Reading an Interface Edit by Edit: A Three-Helix Minibinder on an Amycolatopsis Protein

The target is an AMED_5909 family protein from Amycolatopsis, and the sequence shown may be one domain of it.

Target sequence: MVVKSYREAATLADAREAVFVLRPERDAALSVWVEFHRANAAMYERVAELDERHHWEALYWVGYEMRQVEKLTQKPEWKSGYGDAR

The binder is a minibinder of 94 residues, built mainly from three helices.

Starting binder sequence: GKRELRLAAIEALRQLRAANQALKGQASIFFDIVEKSPSREVRRRAKKILFALFEQMAPVGDPAWEILDFVQSLGGGQPELDAQVREETRLVMQ

Predicted starting complex, target first:
């Protein structure tokens, strides 16, 4: 099986496979995870215009991936700085 | 070591795959309506139904990733079962 890169994905199936194959290790740095989800969203945006039959599902995945970016870049309220200071 | 946990993971992933396939089947009913209905209102309502179905599909994928991560954390010694867990996870994601 040949795995297409993000830029080579032309169908939703290609895109879903790329995400599966390129997913970072569970202990990867936060920045790696944020970049992964941003790249996924950009790919799904392109795929939504290339794979007409799966247009709406690809757009759903754009939204999903951007919600992951938002979750990962939110500052937790309990870490406002006072707890770690002592 | 933890062979039974890997077998349980495979079964759970197969159940998640079946759930995802059922949702895809339901969603496919609305594809032609969204694209081809002459009524704007019918297309709009079909699109809302379609996105509601997609929202149910994302919860299927998140547990599959968690199961894969869990199995990967168990350590080595069972490469055939670990490969099967990874393949079952891939099939859920299709």

All structures here are modelled, and all effects on binding are judged by computation from the modelled interface; nothing is measured in the laboratory.

The site on the target is largely helical. One part is aromatic, with Trp56, Tyr60 and Tyr64 close to the charged residues Glu57 and Arg67. Another part centres on Phe20, with Arg16 and Glu17 nearby and the loop residues Arg23 and Arg26 beside it. Arg53 sits in a loop next to Trp56.

In the starting model, the binder's second helix does most of the work. Its Lys47, Leu50, Phe51 and Phe54 pack against target Trp56, and Phe51 and Phe54 also reach target Tyr60. Binder Glu55 pairs with target Arg67, Asp62 hydrogen-bonds to target Tyr64, and Trp65 covers target Phe20 and Arg23. The first helix contributes Lys24, paired with target Glu57, and Asp32, paired with target Arg53. On the third helix, Arg86, Thr89 and Arg90 pack on target Phe20, and Arg90 also pairs with target Glu17.

Each round below changes one or more binder residues in the parent sequence, the best design so far. An improved design becomes the new parent; otherwise the parent stays as it is.

The first round makes three swaps on the second helix, Phe54Leu/Asp62Ile/Trp65Phe. Predicted affinity for the target after this triple swap is greatly reduced, and the parent stays. Before the change, Phe54 packs on target Trp56, Glu57 and Tyr60, Asp62 hydrogen-bonds to target Tyr64, and Trp65 packs on target Phe20 and Arg23. Afterwards the model cannot place these residues with confidence, so no new contacts can be read. Losing aromatic size and a polar group together may contribute, but the swaps cannot be judged separately.

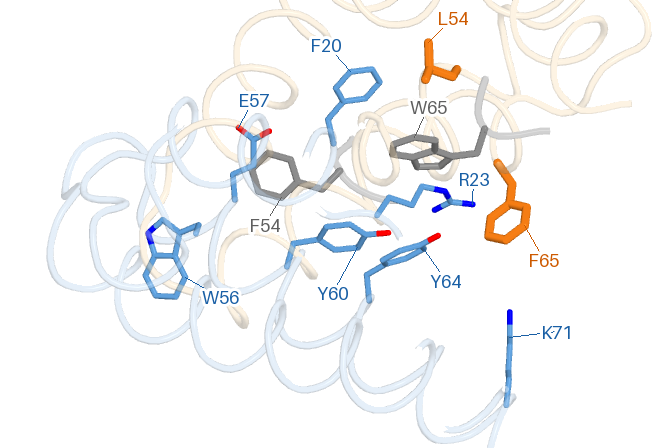
Close-up of Phe54Leu and Trp65Phe at target residues Phe20, Arg23, Trp56, Glu57, Tyr60, Tyr64 and Lys71, with the old side chains gray, the new ones orange and the target's residues blue. Here and below, any dashes link polar atoms that lie close in one sampled model; the text follows the consensus of the predictions, so the two can differ.

The next round tests Glu55Asp, also on the second helix. Model output for this swap shows essentially unaltered binding to the target, so Glu55 is retained. Glu55 packs on target Tyr60 and forms a salt bridge with target Arg67. Asp55 does both and adds a hydrogen bond to Tyr60, while binder Lys24 loses its salt bridge with target Glu57. The shorter residue keeps the negative charge, which probably explains why so little changes.

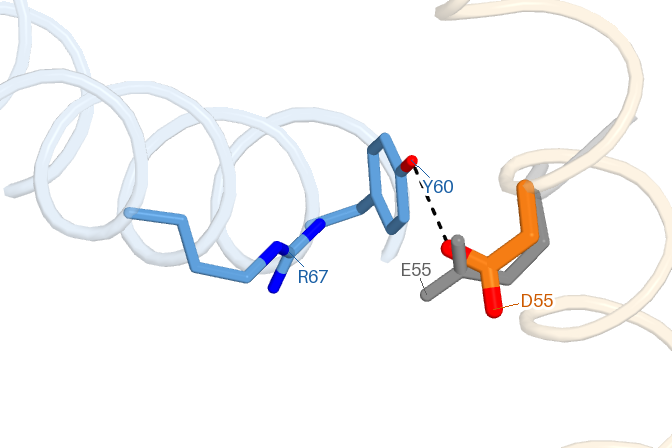
Close-up of Glu55Asp beside target residues Tyr60 and Arg67.

Phe31Leu follows, on the first helix. Once it is made, the binder is predicted to grip the target more tightly than the parent sequence does, and Leu31 is carried forward. Phe31 only grazes target Arg53; Leu31 makes similarly light contact with Arg53 and Trp56. The contacts are too slight to explain the gain, though they show that an aromatic ring is not needed here.

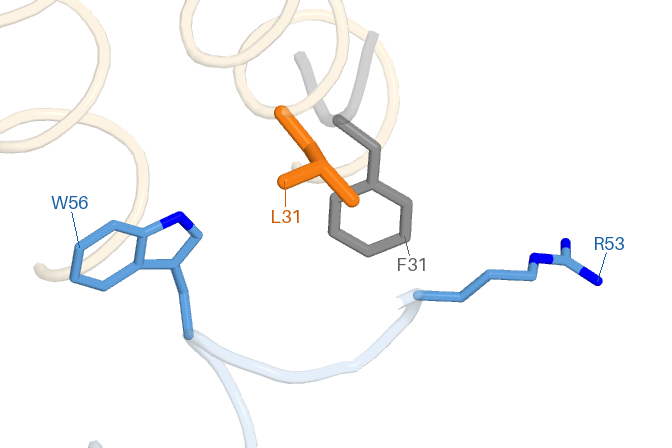
Close-up of Phe31Leu near target residues Arg53 and Trp56.

Now Gly61Ile puts a bulky side chain on the second helix where there was none. Predicted affinity for the target after this swap is improved, and Ile61 joins the parent. Gly61 has no steady contact with the target, whereas Ile61 lightly meets target Arg16 and Trp61. Elsewhere, binder Ser28, Leu31 and Asp32 gain contacts with target Arg53, while Val34 loses Trp56, and Glu55 and Ala58 lose contacts with Tyr60. The added greasy surface near Trp61 may help, but the contacts shift in both directions.

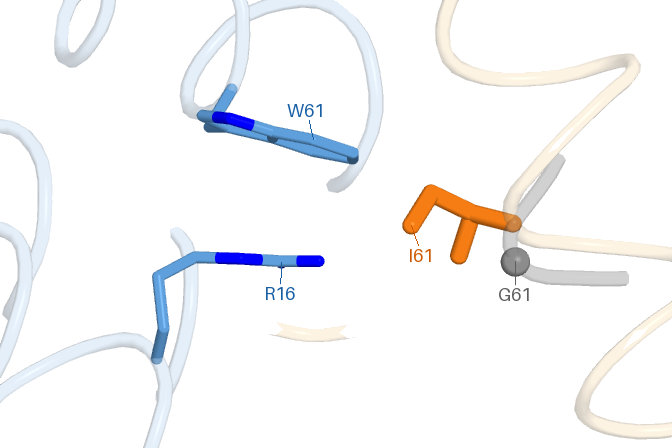
Close-up of Gly61Ile near target residues Arg16 and Trp61.

Further along the same helix, the next swap is Gln72Lys. Model output for it shows essentially unaltered binding to the target, and Gln72 stays for now. Gln72 makes no steady contact, while Lys72 forms a salt bridge with target Glu25. The opposite charges suit each other, yet this pairing alone brings no predicted gain.

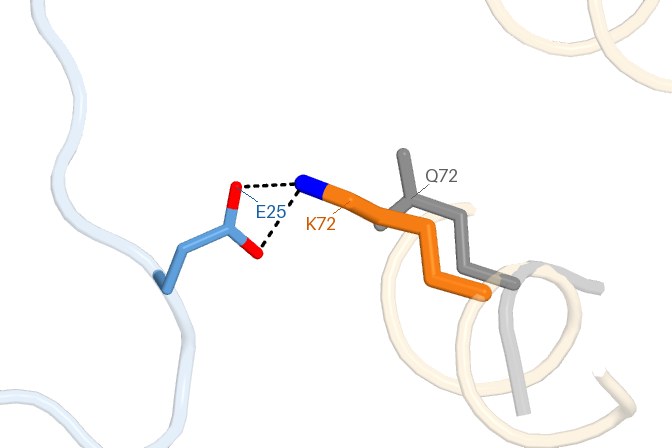
Close-up of Gln72Lys beside target residue Glu25.

Three swaps come together next: Leu50Tyr/Phe54Val/Arg86Phe. Once they are made, the binder is expected to grip the target about as tightly as the parent sequence does, so none is kept. Tyr50 still packs on target Trp56, and Phe86 still packs on target Phe20. Val54 keeps Glu57 and Tyr60 but loses Trp56, as might be expected of a smaller side chain. Binder Phe51 also loses Tyr60, while Ala58 regains it. Whether one swap offsets another cannot be told from this round.

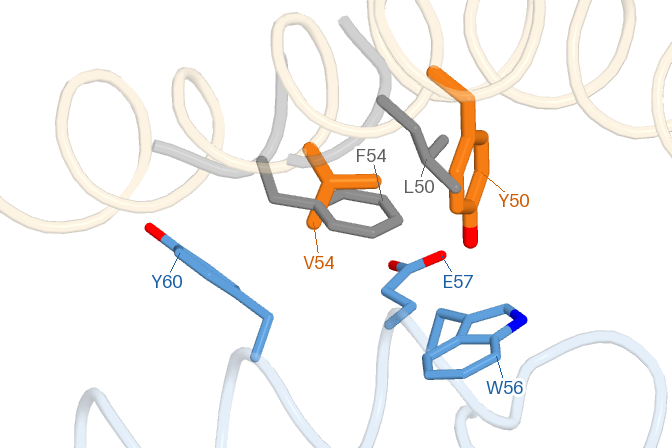
Close-up of Phe54Val and Leu50Tyr at target residues Trp56, Glu57 and Tyr60.

Another triple swap is Pro59Glu/Gln72Lys/Gln78Glu. Predicted affinity for the target after it is improved, and all three enter the parent. Lys72 again pairs with target Glu25, replacing a glutamine without steady contact. Neither position 59 nor position 78 has steady target contact before or after. Elsewhere, binder Glu55 gains a hydrogen bond to target Tyr60, and Ala58 packs on Tyr60 and Trp61, while Met57 loses Trp61. Since Gln72Lys alone made no difference on this same parent, the gain seems to need at least one of the other two swaps, but the contacts do not show how.

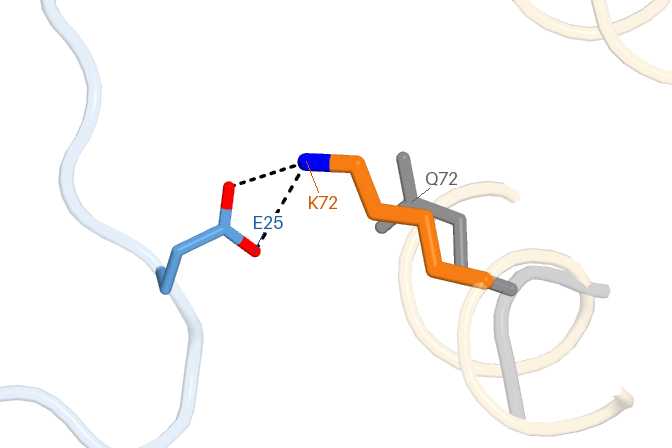
Close-up of Gln72Lys beside target residue Glu25 in the triple swap.

Phe54Val is then tried by itself. Model output for it shows impaired binding to the target, and Phe54 remains. Phe54 packs on target Trp56, Glu57 and Tyr60; Val54 gives up Trp56 and touches Trp61 instead. Binder Glu55 loses both its hydrogen bond to Tyr60 and its salt bridge with Arg67, and Ala58 loses Tyr60. The smaller, non-aromatic side chain probably fills this aromatic region less well. The same swap was neutral alongside two others in an earlier parent, so its cost may depend on context.

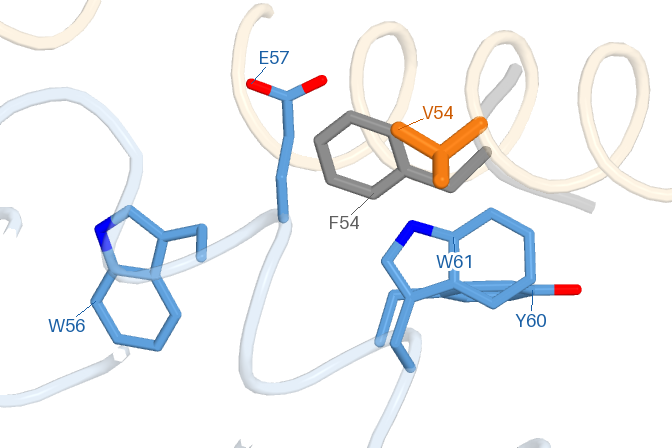
Close-up of Phe54Val at target residues Trp56, Glu57, Tyr60 and Trp61.

Asp62Tyr replaces a small acid with a large aromatic residue. Once it is made, the binder is predicted to grip the target about as tightly as the parent sequence does, and Asp62 stays. The hydrogen bond from Asp62 to target Tyr64 disappears, and Tyr62 finds no steady contact to replace it. Binder Asp32 and Glu35 also lose their salt bridges with target Arg53. These polar contacts appear to carry little weight in the prediction.

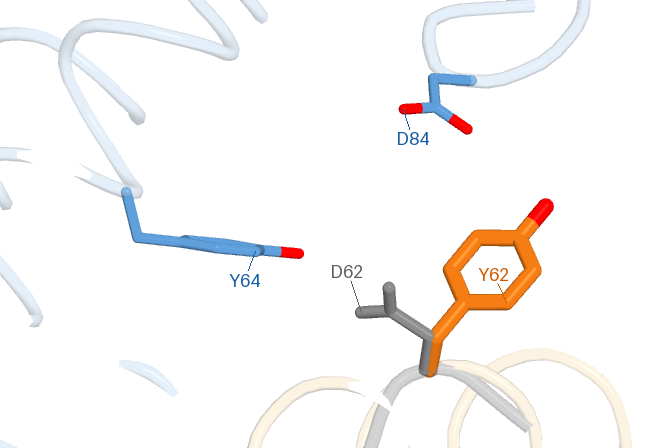
Close-up of Asp62Tyr near target residues Tyr64 and Asp84.

The following round combines Leu31Met/Phe54Gln/Lys72His. Predicted affinity for the target after this combination is greatly reduced, and the parent is unchanged. Met31 packs on target Arg53 and His54, where Leu31 packs on Arg53 alone. Gln54 loses target Trp56 but keeps Glu57 and Tyr60 and hydrogen-bonds to Trp61. His72 exchanges the salt bridge with target Glu25 for a hydrogen bond. Putting a polar side chain at position 54 is a plausible cause, but the other two swaps may share the blame.

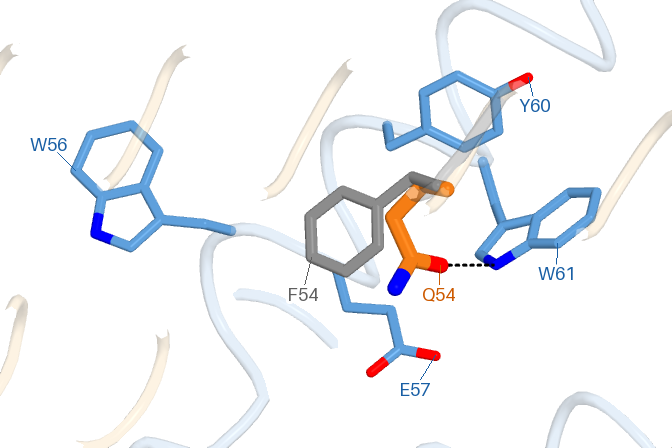
Close-up of Phe54Gln at target residues Trp56, Glu57, Tyr60 and Trp61.

Next comes Phe51Trp/Phe54Leu/Glu66Ile. Model output for this set shows impaired binding to the target, and none of it is kept. Trp51 holds target Trp56 and Tyr60 and adds Leu59. Leu54 loses Trp56, and Ile66 loses a faint contact with Arg26. Binder Val34 gains Trp56, while Asp32 and Glu35 lose Arg53. The larger ring at 51 does not rescue the set, perhaps because Leu54 is no longer aromatic, though the round cannot prove it.

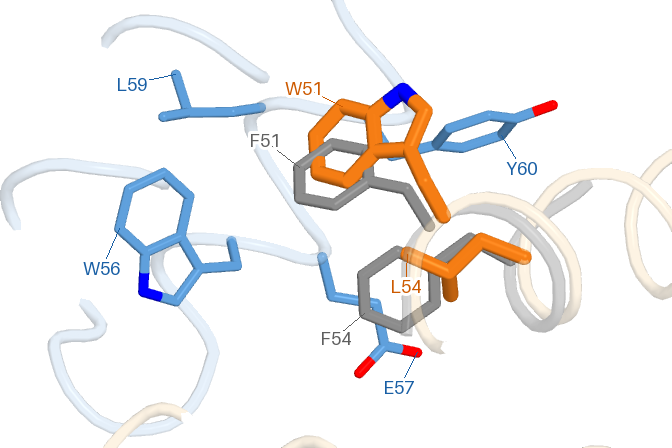
Close-up of Phe54Leu and Phe51Trp at target residues Trp56, Glu57, Leu59 and Tyr60.

On the third helix, Arg90Met trades a charged side chain for a neutral one. Once it is made, the binder is expected to grip the target about as tightly as the parent sequence does, and Arg90 is retained. Arg90 packs on target Glu17 and Phe20 and forms a salt bridge with Glu17. Met90 keeps the packing but, having no charge, loses the salt bridge. Binder Asp32 and Glu35 lose theirs with Arg53 too. The retained packing may be enough here.

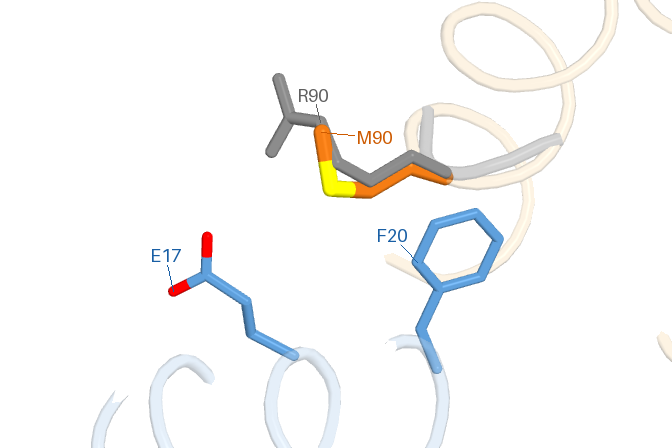
Close-up of Arg90Met beside target residues Glu17 and Phe20.

Glu35Arg/Leu68Phe/Asp69Glu spans the first two helices. Predicted affinity for the target after these swaps is essentially unchanged, so the parent stands. Glu35 forms a salt bridge with target Arg53; Arg35 instead hydrogen-bonds to that residue's backbone. Phe68 loses a faint touch on target Phe20. Glu69 still packs on Arg26 but loses the salt bridge Asp69 makes with Arg23, and it lies near Glu25, a like charge. Asp32 loses Arg53 and Asp62 loses Tyr64, while Val34 gains Trp56 and Ile61 gains Tyr64. Gains and losses may roughly balance.

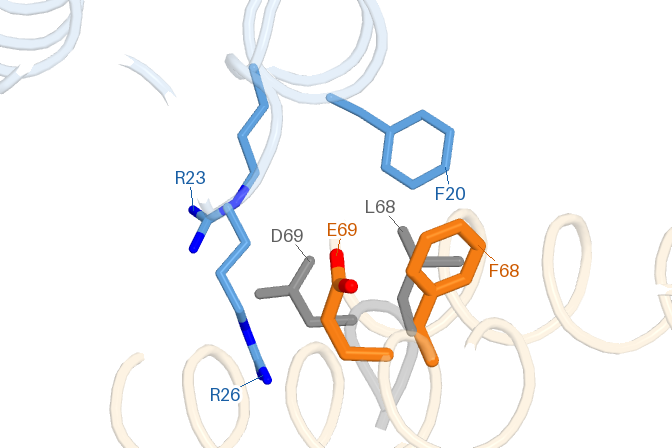
Close-up of Asp69Glu and Leu68Phe near target residues Phe20, Arg23 and Arg26.

Arg86His is a single swap on the third helix. Model output for it shows essentially unaltered binding to the target, and Arg86 stays. Both side chains pack on target Phe20, so the position seems tolerant as long as that contact survives.

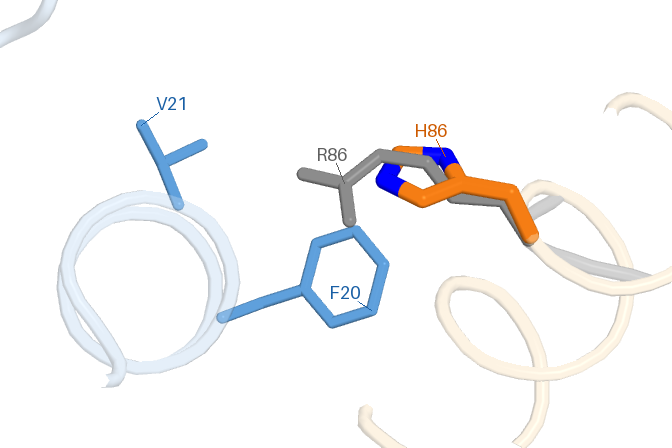
Close-up of Arg86His near target residues Phe20 and Val21.

The next set is Asp32Glu/Phe54Ile/Glu55Asp. Once it is made, the binder is predicted to grip the target more loosely than the parent sequence does, and the set is dropped. Glu32 loses the salt bridge with target Arg53. Ile54 exchanges Trp56 for Trp61 while keeping Glu57 and Tyr60. Asp55 still contacts Tyr60 but no longer pairs with Arg67. Binder Glu35 loses Arg53 and Asp62 loses Tyr64, while Val34 gains Trp56. Loss of the aromatic ring at 54 is a likely contributor, not an isolated cause.

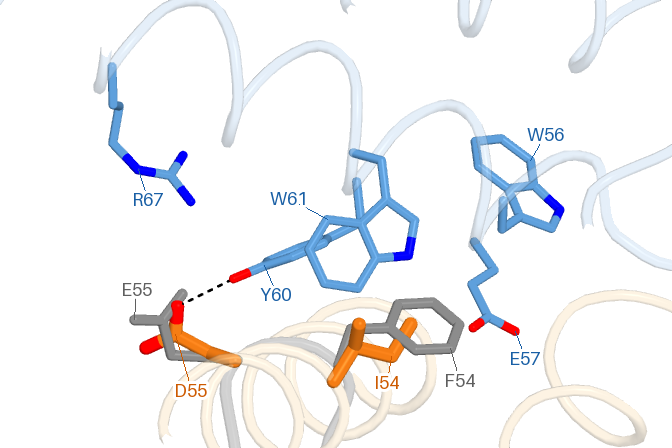
Close-up of Phe54Ile and Glu55Asp at target residues Trp56, Glu57, Tyr60, Trp61 and Arg67.

Lys47Trp puts an aromatic residue opposite another. Predicted affinity for the target after this swap is essentially unchanged, and Lys47 remains. Lys47 and Trp47 both pack on target Trp56, so the extra ring replaces a contact rather than adding one.

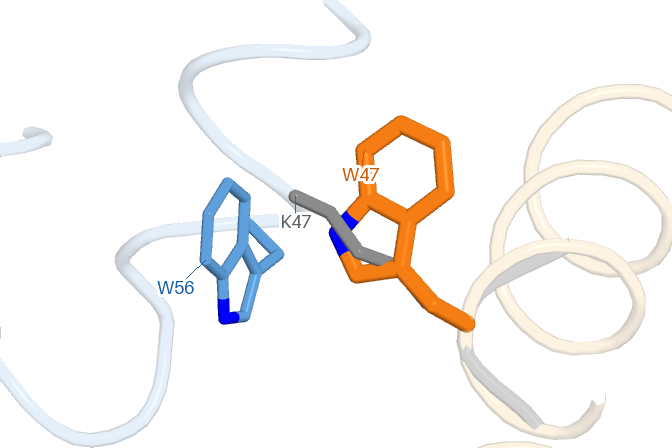
Close-up of Lys47Trp beside target residue Trp56.

Asp32Glu/Ala58Gln/Glu66Asp is tried next. Model output for the three together shows essentially unaltered binding to the target, and the parent is kept. Gln58 packs on target Tyr60, Trp61 and Tyr64, just as Ala58 does. Glu32 loses Arg53, and Asp66 loses a faint contact with Arg26. Binder Glu35 also loses Arg53, and Glu55 loses its polar contacts with Tyr60 and Arg67. The preserved packing at 58 may help offset these losses.

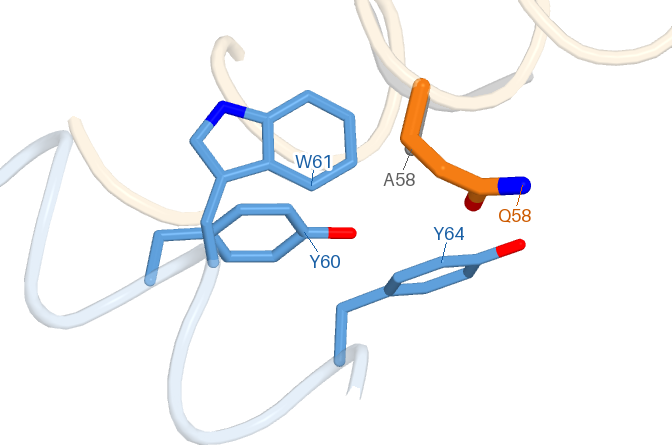
Close-up of Ala58Gln at target residues Tyr60, Trp61 and Tyr64.

The best design overall is therefore the parent that carries Phe31Leu, Gly61Ile, Pro59Glu, Gln72Lys and Gln78Glu. Its predicted binding is far better than that of the starting design.

Final binder sequence: GKRELRLAAIEALRQLRAANQALKGQASIFLDIVEKSPSREVRRRAKKILFALFEQMAEVIDPAWEILDFVKSLGGGEPELDAQVREETRLVMQ

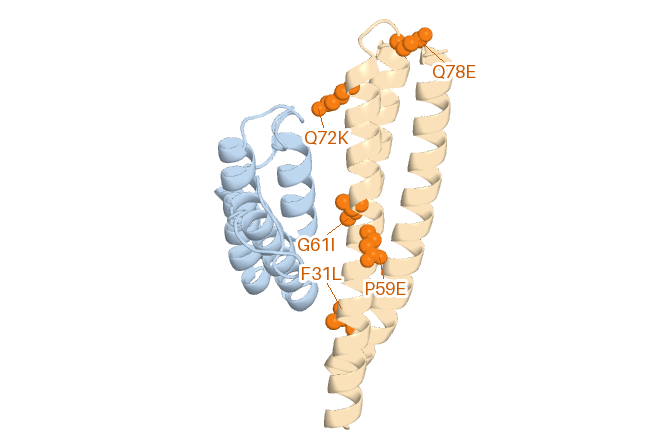
The whole final complex, with the target pale blue, the binder pale orange and the side chains that differ from the start shown as orange spheres.

What the predictions favor is a second helix that lays aromatic and greasy side chains across target Trp56, Tyr60 and Trp61. Position 54 is the clearest case. Phenylalanine is best kept there: valine alone weakens predicted binding, and sets containing leucine, isoleucine or glutamine also do worse, although one set containing valine is neutral. Phe51 supports the same surface, and tryptophan there has been tried only within a losing set. Position 47 accepts lysine or tryptophan, and position 58 appears to accept alanine or glutamine. Isoleucine is favored over glycine at 61, and leucine over phenylalanine at 31.

Around target Phe20, the third helix needs packing more than a particular charge: Arg86 can become histidine, and Arg90 can become methionine, without a predicted loss. Trp65 also covers Phe20, but its replacement was tested only in a losing set, so its own importance is unsettled.

Charge is best treated as a supplement. Acidic residues suit target Arg53 and Arg67, and a lysine at 72 suits target Glu25, yet several of these pairings come and go with little predicted effect. The gain that arrives with Glu59, Lys72 and Glu78 belongs to the group, and its cause remains open. The main thing to avoid is giving up the aromatic side chain at 54 in the hope that a new polar contact will make up for it.